# Fitting a minibinder to a cyclase domain

The target is the guanylate cyclase domain of adenylate cyclase from Lachancea kluyveri. Its binding site mixes greasy side chains with polar side chains and backbone groups. A binder must cover the former while compensating the latter for the water they lose.

Target sequence: AIVFTDIKNSTFLWELFPDAMRAAIKTHNDIMRRQLRIYGGYEVKTEGDAFMVAFPTPTSALVWCLSVQLKLLEAEWPEEITSIQDGCLITDNSGTKVYLGLSVRMGVHWGCPVPEIDLVTQRMDYLGPVVNKAARVS

Starting minibinder, 89 residues: QNSDGIEIFWEGDYLVLRLKPEKISVIPRNGYAIVRDRYHKVVLSPYGARVYNARGELIIEIAKPDEPMKVYDDKDGNIIVKLKKKPSQ

Backbone model:
């Protein structure tokens, strides 16, 4: 599976808040790459805020997407980003966060990985609290 | 009754989503993902799921599952998502 990502309205945010975006991009990239290592993904290509990543299984791609989106929601963002409509906190009726910070778009393609990444190891053991190894064994 | 890329059923207190990768679209967003086929839309997050029918009506909701969501592969390469419903209200 292959996933493409980018940050919605990134050009606009860079123009408005360049220093805040520098910090926000660092947070974004750290989350993306840490979750890649956890779920066994491979960083095929990265251009600025746009990632192209590959996964050996459909489940690893899905859980990476969910985990990244959760970690982005839980992250600390510069006040400049969270004080505008594109980045402000949104909660559901029970007080659970459903939006905060950078809006990352993801496109998922279930096709074959790029050949040079055939060495990607399948890793299912380190999914977050939503997914764990016990569910697969039990 | 109608089945496409998203098969939905119960195993005890678990809502089970069997997702056929080749027959679904997945649009991840901040805090959730939209999983869609011809007959259903599922708004999926690590903390729950909302299942909508083709007319846009909410038919199943797990708002705060009783344990963390389980996600794994089945033998046929499908994605299995299990969400435990909280004990009765």
């Amino acid at each position: 599976a292959i996933v493409f990502t980018d940050i919605k309205n990134s050009t606009f945010l860079w123009e408005l808040f360049p220093d805040a975006m520098r910090a926000a991009i660092k947070t974004h990239n750290d989350i993306m790459r840490r979750q890649l290592r956890i779920y066994g993904g491979y960083e095929v290509k990265t251009e600025g805020d746009a990632f192209m990543v590959a996964f050996p299984t459909p489940t690893s791609a899905l859980v990476w997407c969910l985990s990244v989106q959760l970690k982005l929601l839980e992250a600390e963002w510069p006040e400049e980003i969270t004080s505008i409509q594109d980045g402000c906190l949104i909660t559901d009726n029970s007080g659970t966060k459903v939006y905060l910070g950078l809006s990352v778009r993801m496109g998922v393609h279930w096709g074959c990985p790029v050949p040079e990444i055939d060495l990607v190891t399948q890793r299912m053991d380190y999914l977050g609290p939503v997914v764990n190894k016990a569910a697969r064994v039990s | 009754q109608n089945s496409d890329g998203i098969e939905i059923f119960w195993e005890g207190d678990y809502l089970v989503l069997r997702l056929k990768p080749e027959k679904i679209s997945v649009i991840p967003r901040n805090g959730y993902a939209i999983v869609r086929d011809r007959y259903h839309k599922v708004v999926l997050s690590p903390y729950g799921a909302r299942v909508y029918n083709a007319r846009g009506e909410l038919i199943i909701e797990i708002a705060k599952p009783d344990e963390p969501m389980k996600v794994y592969d089945d033998k046929d390469g499908n994605i299995i998502v299990k969400l435990k419903k909280k004990p009765s209200q």

Every structure and binding outcome here is computed, and none is measured. Each candidate is compared with the parent, the best design up to that point.

## The loops and neighboring strands

Binder Pro21 lies in a loop against target Pro58 and Trp110, and its backbone hydrogen-bonds to Trp110. What is the binding consequence of P21I?

Predicted binding is reduced, so the parent stays. The candidate cannot be placed reliably, leaving no contacts to explain the loss. Proline's rigid ring may help shape this loop.

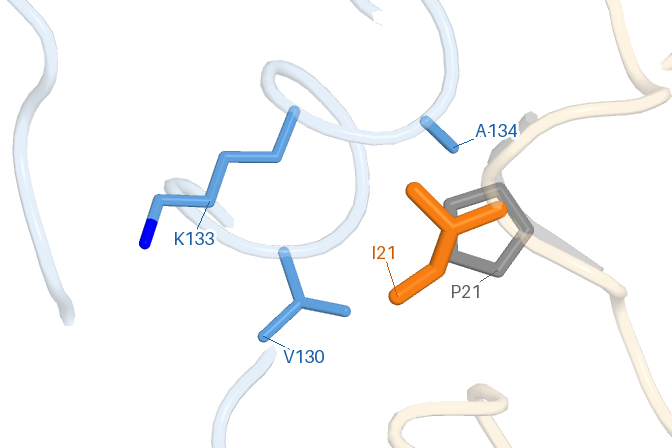
P21I, with the parent overlaid on the new pose, shows the old side chain in gray, the new in orange, and target Val130, Lys133 and Ala134 in blue. The close-ups each come from a single predicted structure, whose polar contacts are dashed; some don't hold up in repeat predictions, and the text doesn't count them.

P21F+R29L replaces the same proline along with binder Arg29, whose backbone in strand 3 hydrogen-bonds to target Gln69. Does this pair damage the interface?

Yes, binding is expected to suffer, and neither replacement is kept. The binding position is uncertain, and the two effects cannot be separated.

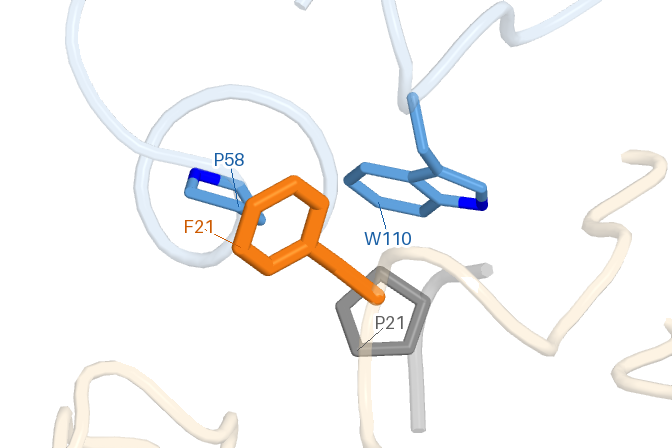
P21F is shown with target Pro58 and Trp110.

Binder loop residue Pro46 touches target Leu70, while binder Ile79 in strand 9 nestles among target Pro58, Thr59, Leu62 and Trp110. What does P46I+I79L do to affinity?

It reduces predicted affinity, and the parent stands. No dependable complex emerges. Both replacements are hydrophobic, so altered shape at either position is a plausible cause.

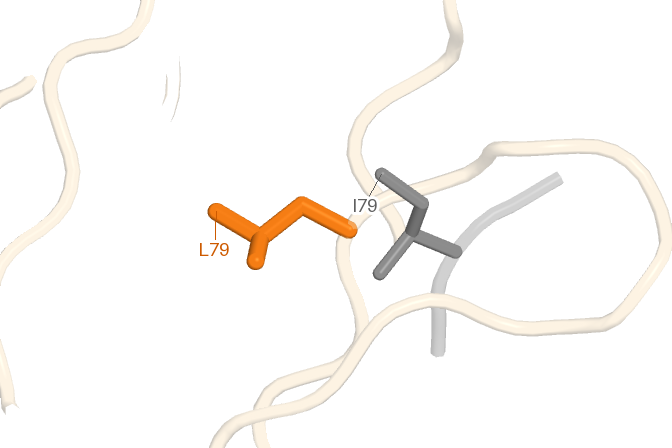
I79L is shown with the parent overlaid on the new pose and no target residue near enough to draw.

Binder Asn30, in a loop, rests against target Tyr99 and hydrogen-bonds to the backbone of target Leu100. Is N30E predicted to be the better binder?

No, it is predicted worse and is dropped. Its placement is unresolved, but glutamate's side chain cannot donate a hydrogen bond to a backbone carbonyl as asparagine's can, which may matter here.

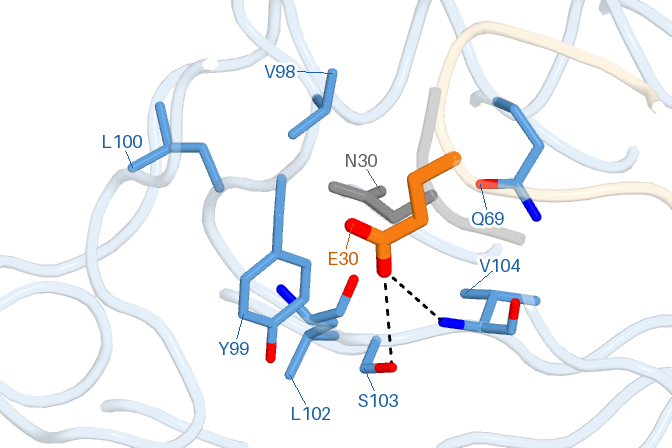
N30E is shown with target residues including Gln69, Tyr99 and Leu100.

R29Y changes only binder Arg29, whose backbone bonds to target Gln69. How does binding respond?

Predicted binding is essentially unaltered, and the parent is retained. Tyrosine preserves the backbone bond, which needs no particular side chain. Binder Asn30 gains contact with target Ser103 and hydrogen bonds to the backbones of target Leu102 and Val104. Possibly offsetting this, target Trp110 loses its bond to binder Pro21 and its packing with binder Ile24, and binder Pro46 leaves target Leu70.

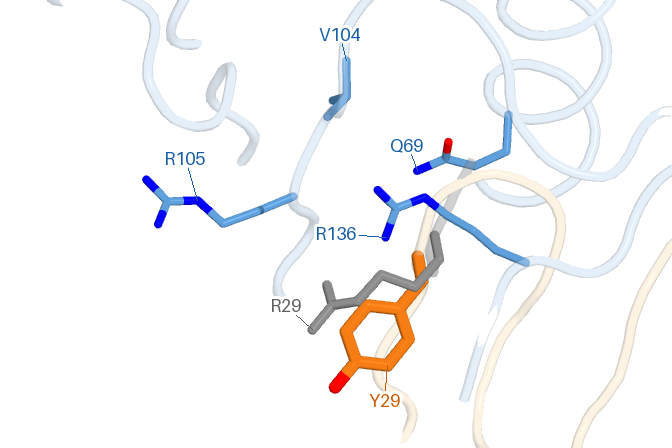
R29Y is shown with target Gln69, Val104, Arg105 and Arg136.

Binder Pro68 occupies a loop with no lasting target contact. Does P68K harm the interface?

Yes, modelled binding suffers, so proline stays. Without a trustworthy pose, contacts offer no explanation, though the proline may support the binder's own fold.

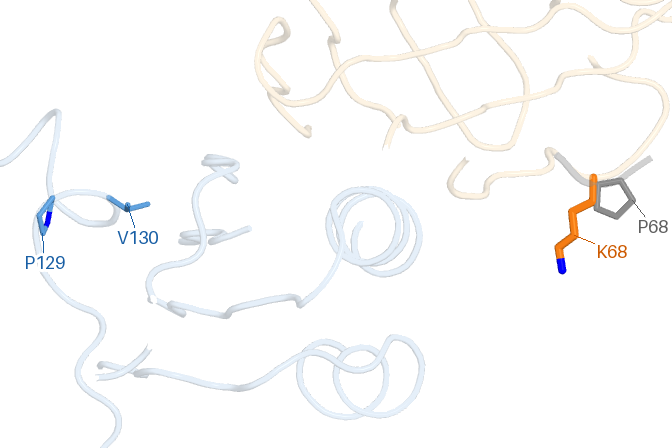
P68K is shown with target Pro129 and Val130.

## Strand 3 and the loop leading into it

Binder Pro28, in strand 3, sits against target Cys65, Met106 and Val108. What does P28A do to affinity?

It raises predicted affinity greatly, and this candidate becomes the parent. Ala28 touches target Met106, and their backbones hydrogen-bond. Binder Val26 likewise pairs with the backbone of target Val108, the backbone of binder Gly31 bonds to target Gln69, and binder Ala33 meets target Leu66. Proline lacks a backbone NH, so supplying one probably lets strand 3 pair with the target's strand.

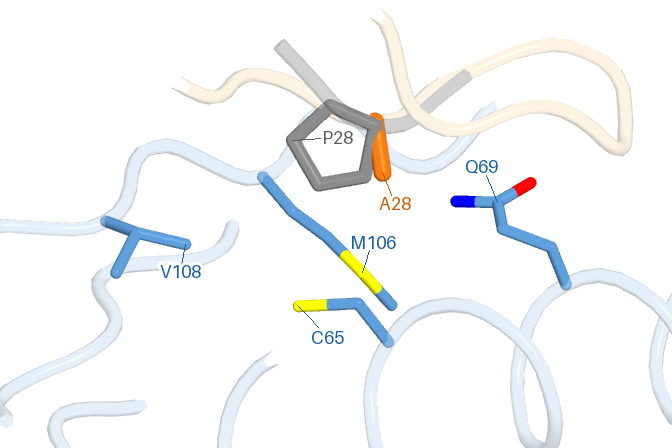
P28A is shown with target Cys65, Gln69, Met106 and Val108.

P21A+A28I alters binder Pro21, beside target Pro58 and Trp110, and binder Ala28, paired with target Met106. Is this candidate predicted to bind better?

No, it is predicted worse, and the P28A parent remains. Ala21 keeps proline's contacts, while Ile28 keeps its backbone bond and also reaches target Cys65 and Gln69. Binder Arg29 gains contacts with target Arg105 and Ser138. However, binder Val26 loses its backbone pairing with target Val108, binder Asn30 its bond to target Gln69, and binder Ala33 its contact with target Leu66. Isoleucine's bulk may wedge the strands apart, although P21A could contribute.

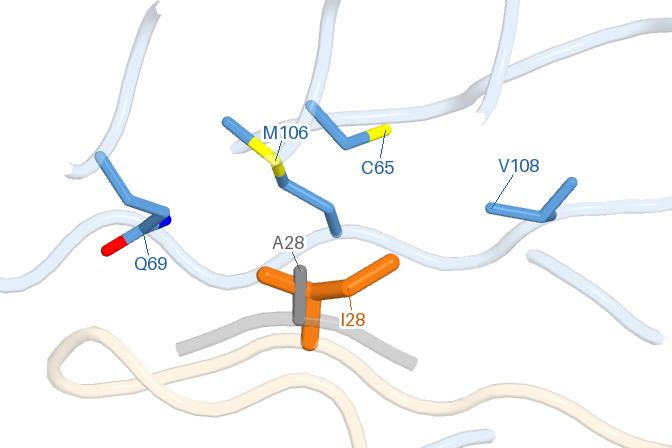
A28I is shown with target Cys65, Gln69, Met106 and Val108.

Binder loop residue Ile24 leans on target Trp110 and bonds to it through its own backbone. What follows for binding from I24A?

Predicted binding falls, so isoleucine stays. Alanine retains the hydrogen bond but loses the packing, suggesting that covering the tryptophan matters. Binder Asn30 also loses its bond to target Gln69. New contacts from binder Arg29, Leu44 and Asp73 to target Arg105, Leu62 and the Thr59 backbone, respectively, apparently fail to compensate.

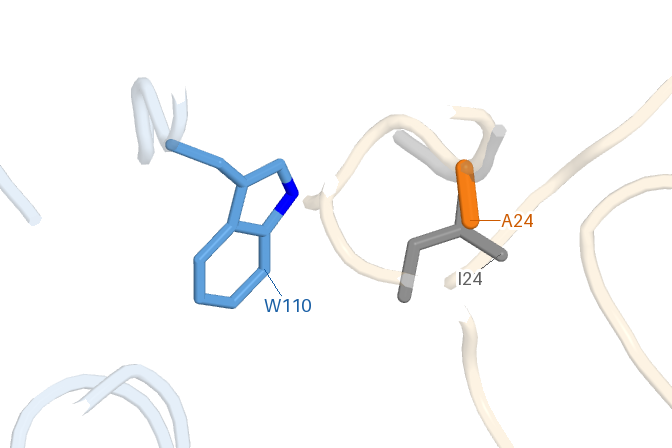
I24A is shown with target Trp110.

Binder Ile27, in strand 3, only grazes target Met106 and Gly107. Does I27E damage the interface?

No, binding is predicted to hold, and the parent is unchanged. Glu27 just brushes target Met106, so its charge can probably stay in water. Elsewhere, binder Tyr32 gains a hydrogen bond to target Asp92, and binder Ile79 loses contact with target Trp110.

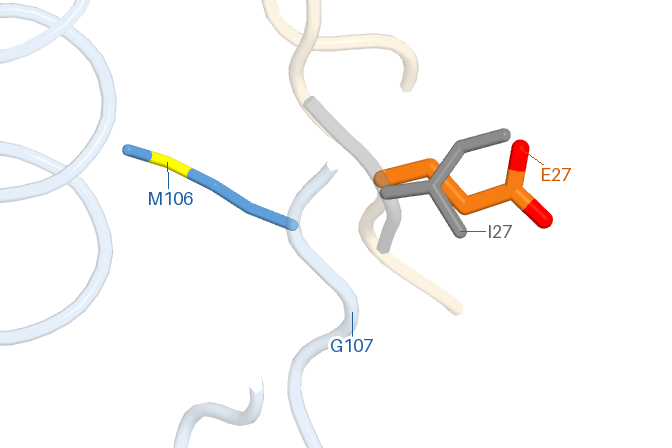
I27E is shown with target Met106 and Gly107.

## The target's helical face and adjacent strand

I27F+V71I changes that lightly engaged Ile27 together with binder Val71, which contacts target Thr59 and Val63 from strand 8. What happens to affinity?

Predicted affinity rises slightly, and both replacements are carried forward. Phe27 lies against target Gly107, where the absence of a side chain may leave room for a flat ring. Ile71 touches target Val63 but no longer Thr59. Neither replacement can be credited alone.

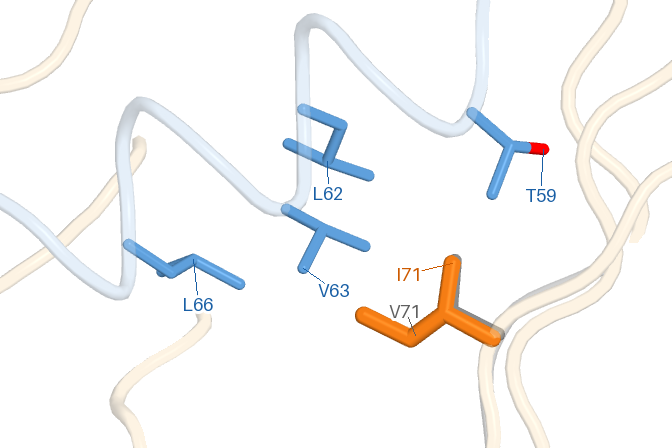
V71I is shown with target Thr59, Leu62, Val63 and Leu66.

Binder loop residue Glu22 skims target Trp110, and binder Asp73 in strand 8 hydrogen-bonds to target Thr59. Is E22D+D73R predicted to be the better binder?

No, it is predicted far worse and is discarded, with no credible docking arrangement. Exchanging a short hydrogen-bond acceptor for a long, positive donor may break the link to Thr59, but E22D could share responsibility.

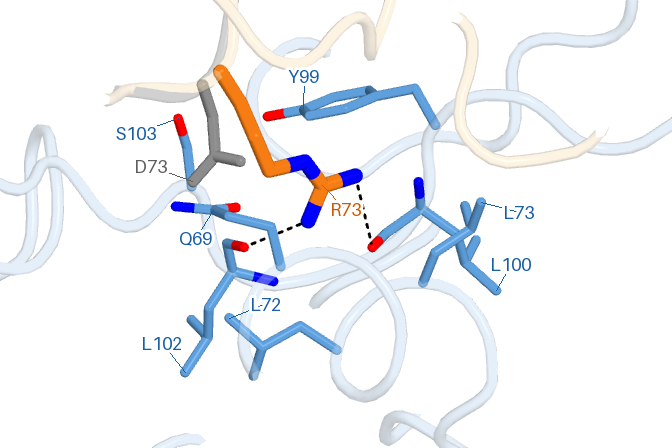
D73R is shown with the parent overlaid on the new pose and target residues including Gln69, Leu72, Leu73 and Tyr99.

In the current parent, binder Arg29 makes only glancing contact with target Gln69 and Val104. What is the binding consequence of R29E?

Predicted binding is slightly enhanced, making this the new parent. Glu29 hydrogen-bonds to target Ser103 and lies against target Arg105. A negative side chain plausibly suits that positive neighbor better than arginine or neutral tyrosine does.

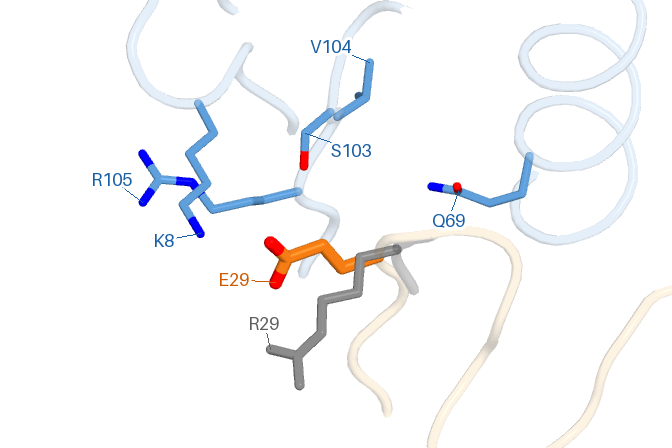
R29E is shown with target Lys8, Gln69, Ser103, Val104 and Arg105.

Binder Tyr47 rests on target Leu70 from a loop. Does Y47W weaken the interface?

No, binding is expected to stay about the same, and tyrosine is retained. Tryptophan keeps the Leu70 contact and reaches target Thr96, but the extra coverage seems to add little.

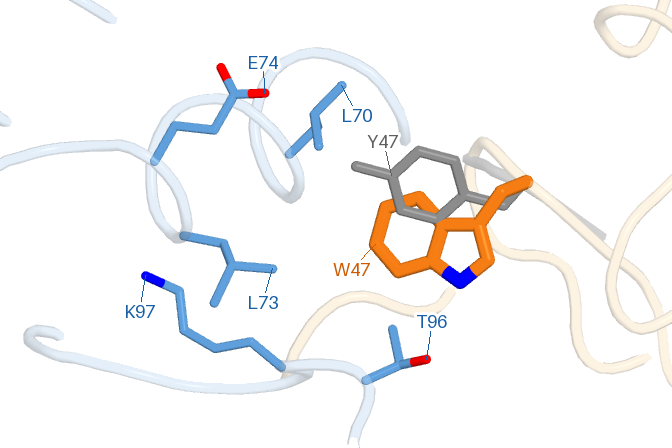
Y47W is shown with target Leu70, Leu73, Glu74, Thr96 and Lys97.

## The whole interface

The best design carries I27F+P28A+R29E+V71I. It is predicted to bind far better than the start, with moderate confidence in the modelled interface.

Its sequence: QNSDGIEIFWEGDYLVLRLKPEKISVFAENGYAIVRDRYHKVVLSPYGARVYNARGELIIEIAKPDEPMKIYDDKDGNIIVKLKKKPSQ

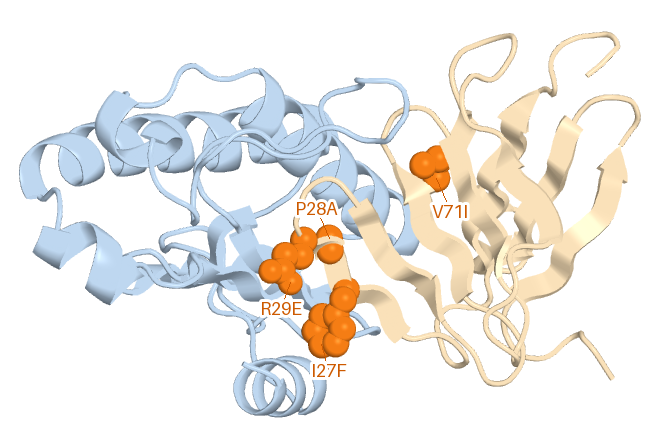
The final complex shows the target in pale blue and the binder in pale orange, with side chains that differ from the start as orange spheres.

Above all, the predictions favor a binder strand whose backbone pairs with target Met106 and Val108, here through Ala28 and Val26. Position 28 appears to want a small residue with a free NH. Glutamate at 29 helps modestly, as does the combination of Phe27 and Ile71.

Around that strand, the models favor nonpolar cover: binder Pro21, Ile24, Val26 and Ile79 around target Trp110, and binder Pro46 with an aromatic residue at 47 over target Leu70. Short polar side chains supply hydrogen bonds, from binder Asn30 to target Ser103 and from binder Asp73 to target Thr59.

In the binder, the predictions argue against proline at 28, trimming Ile24, glutamate at 30, and replacing Pro21 or Pro68. Bulk at 28, arginine at 73 and changes at 46 or 79 also warrant caution, although that evidence comes only from paired replacements.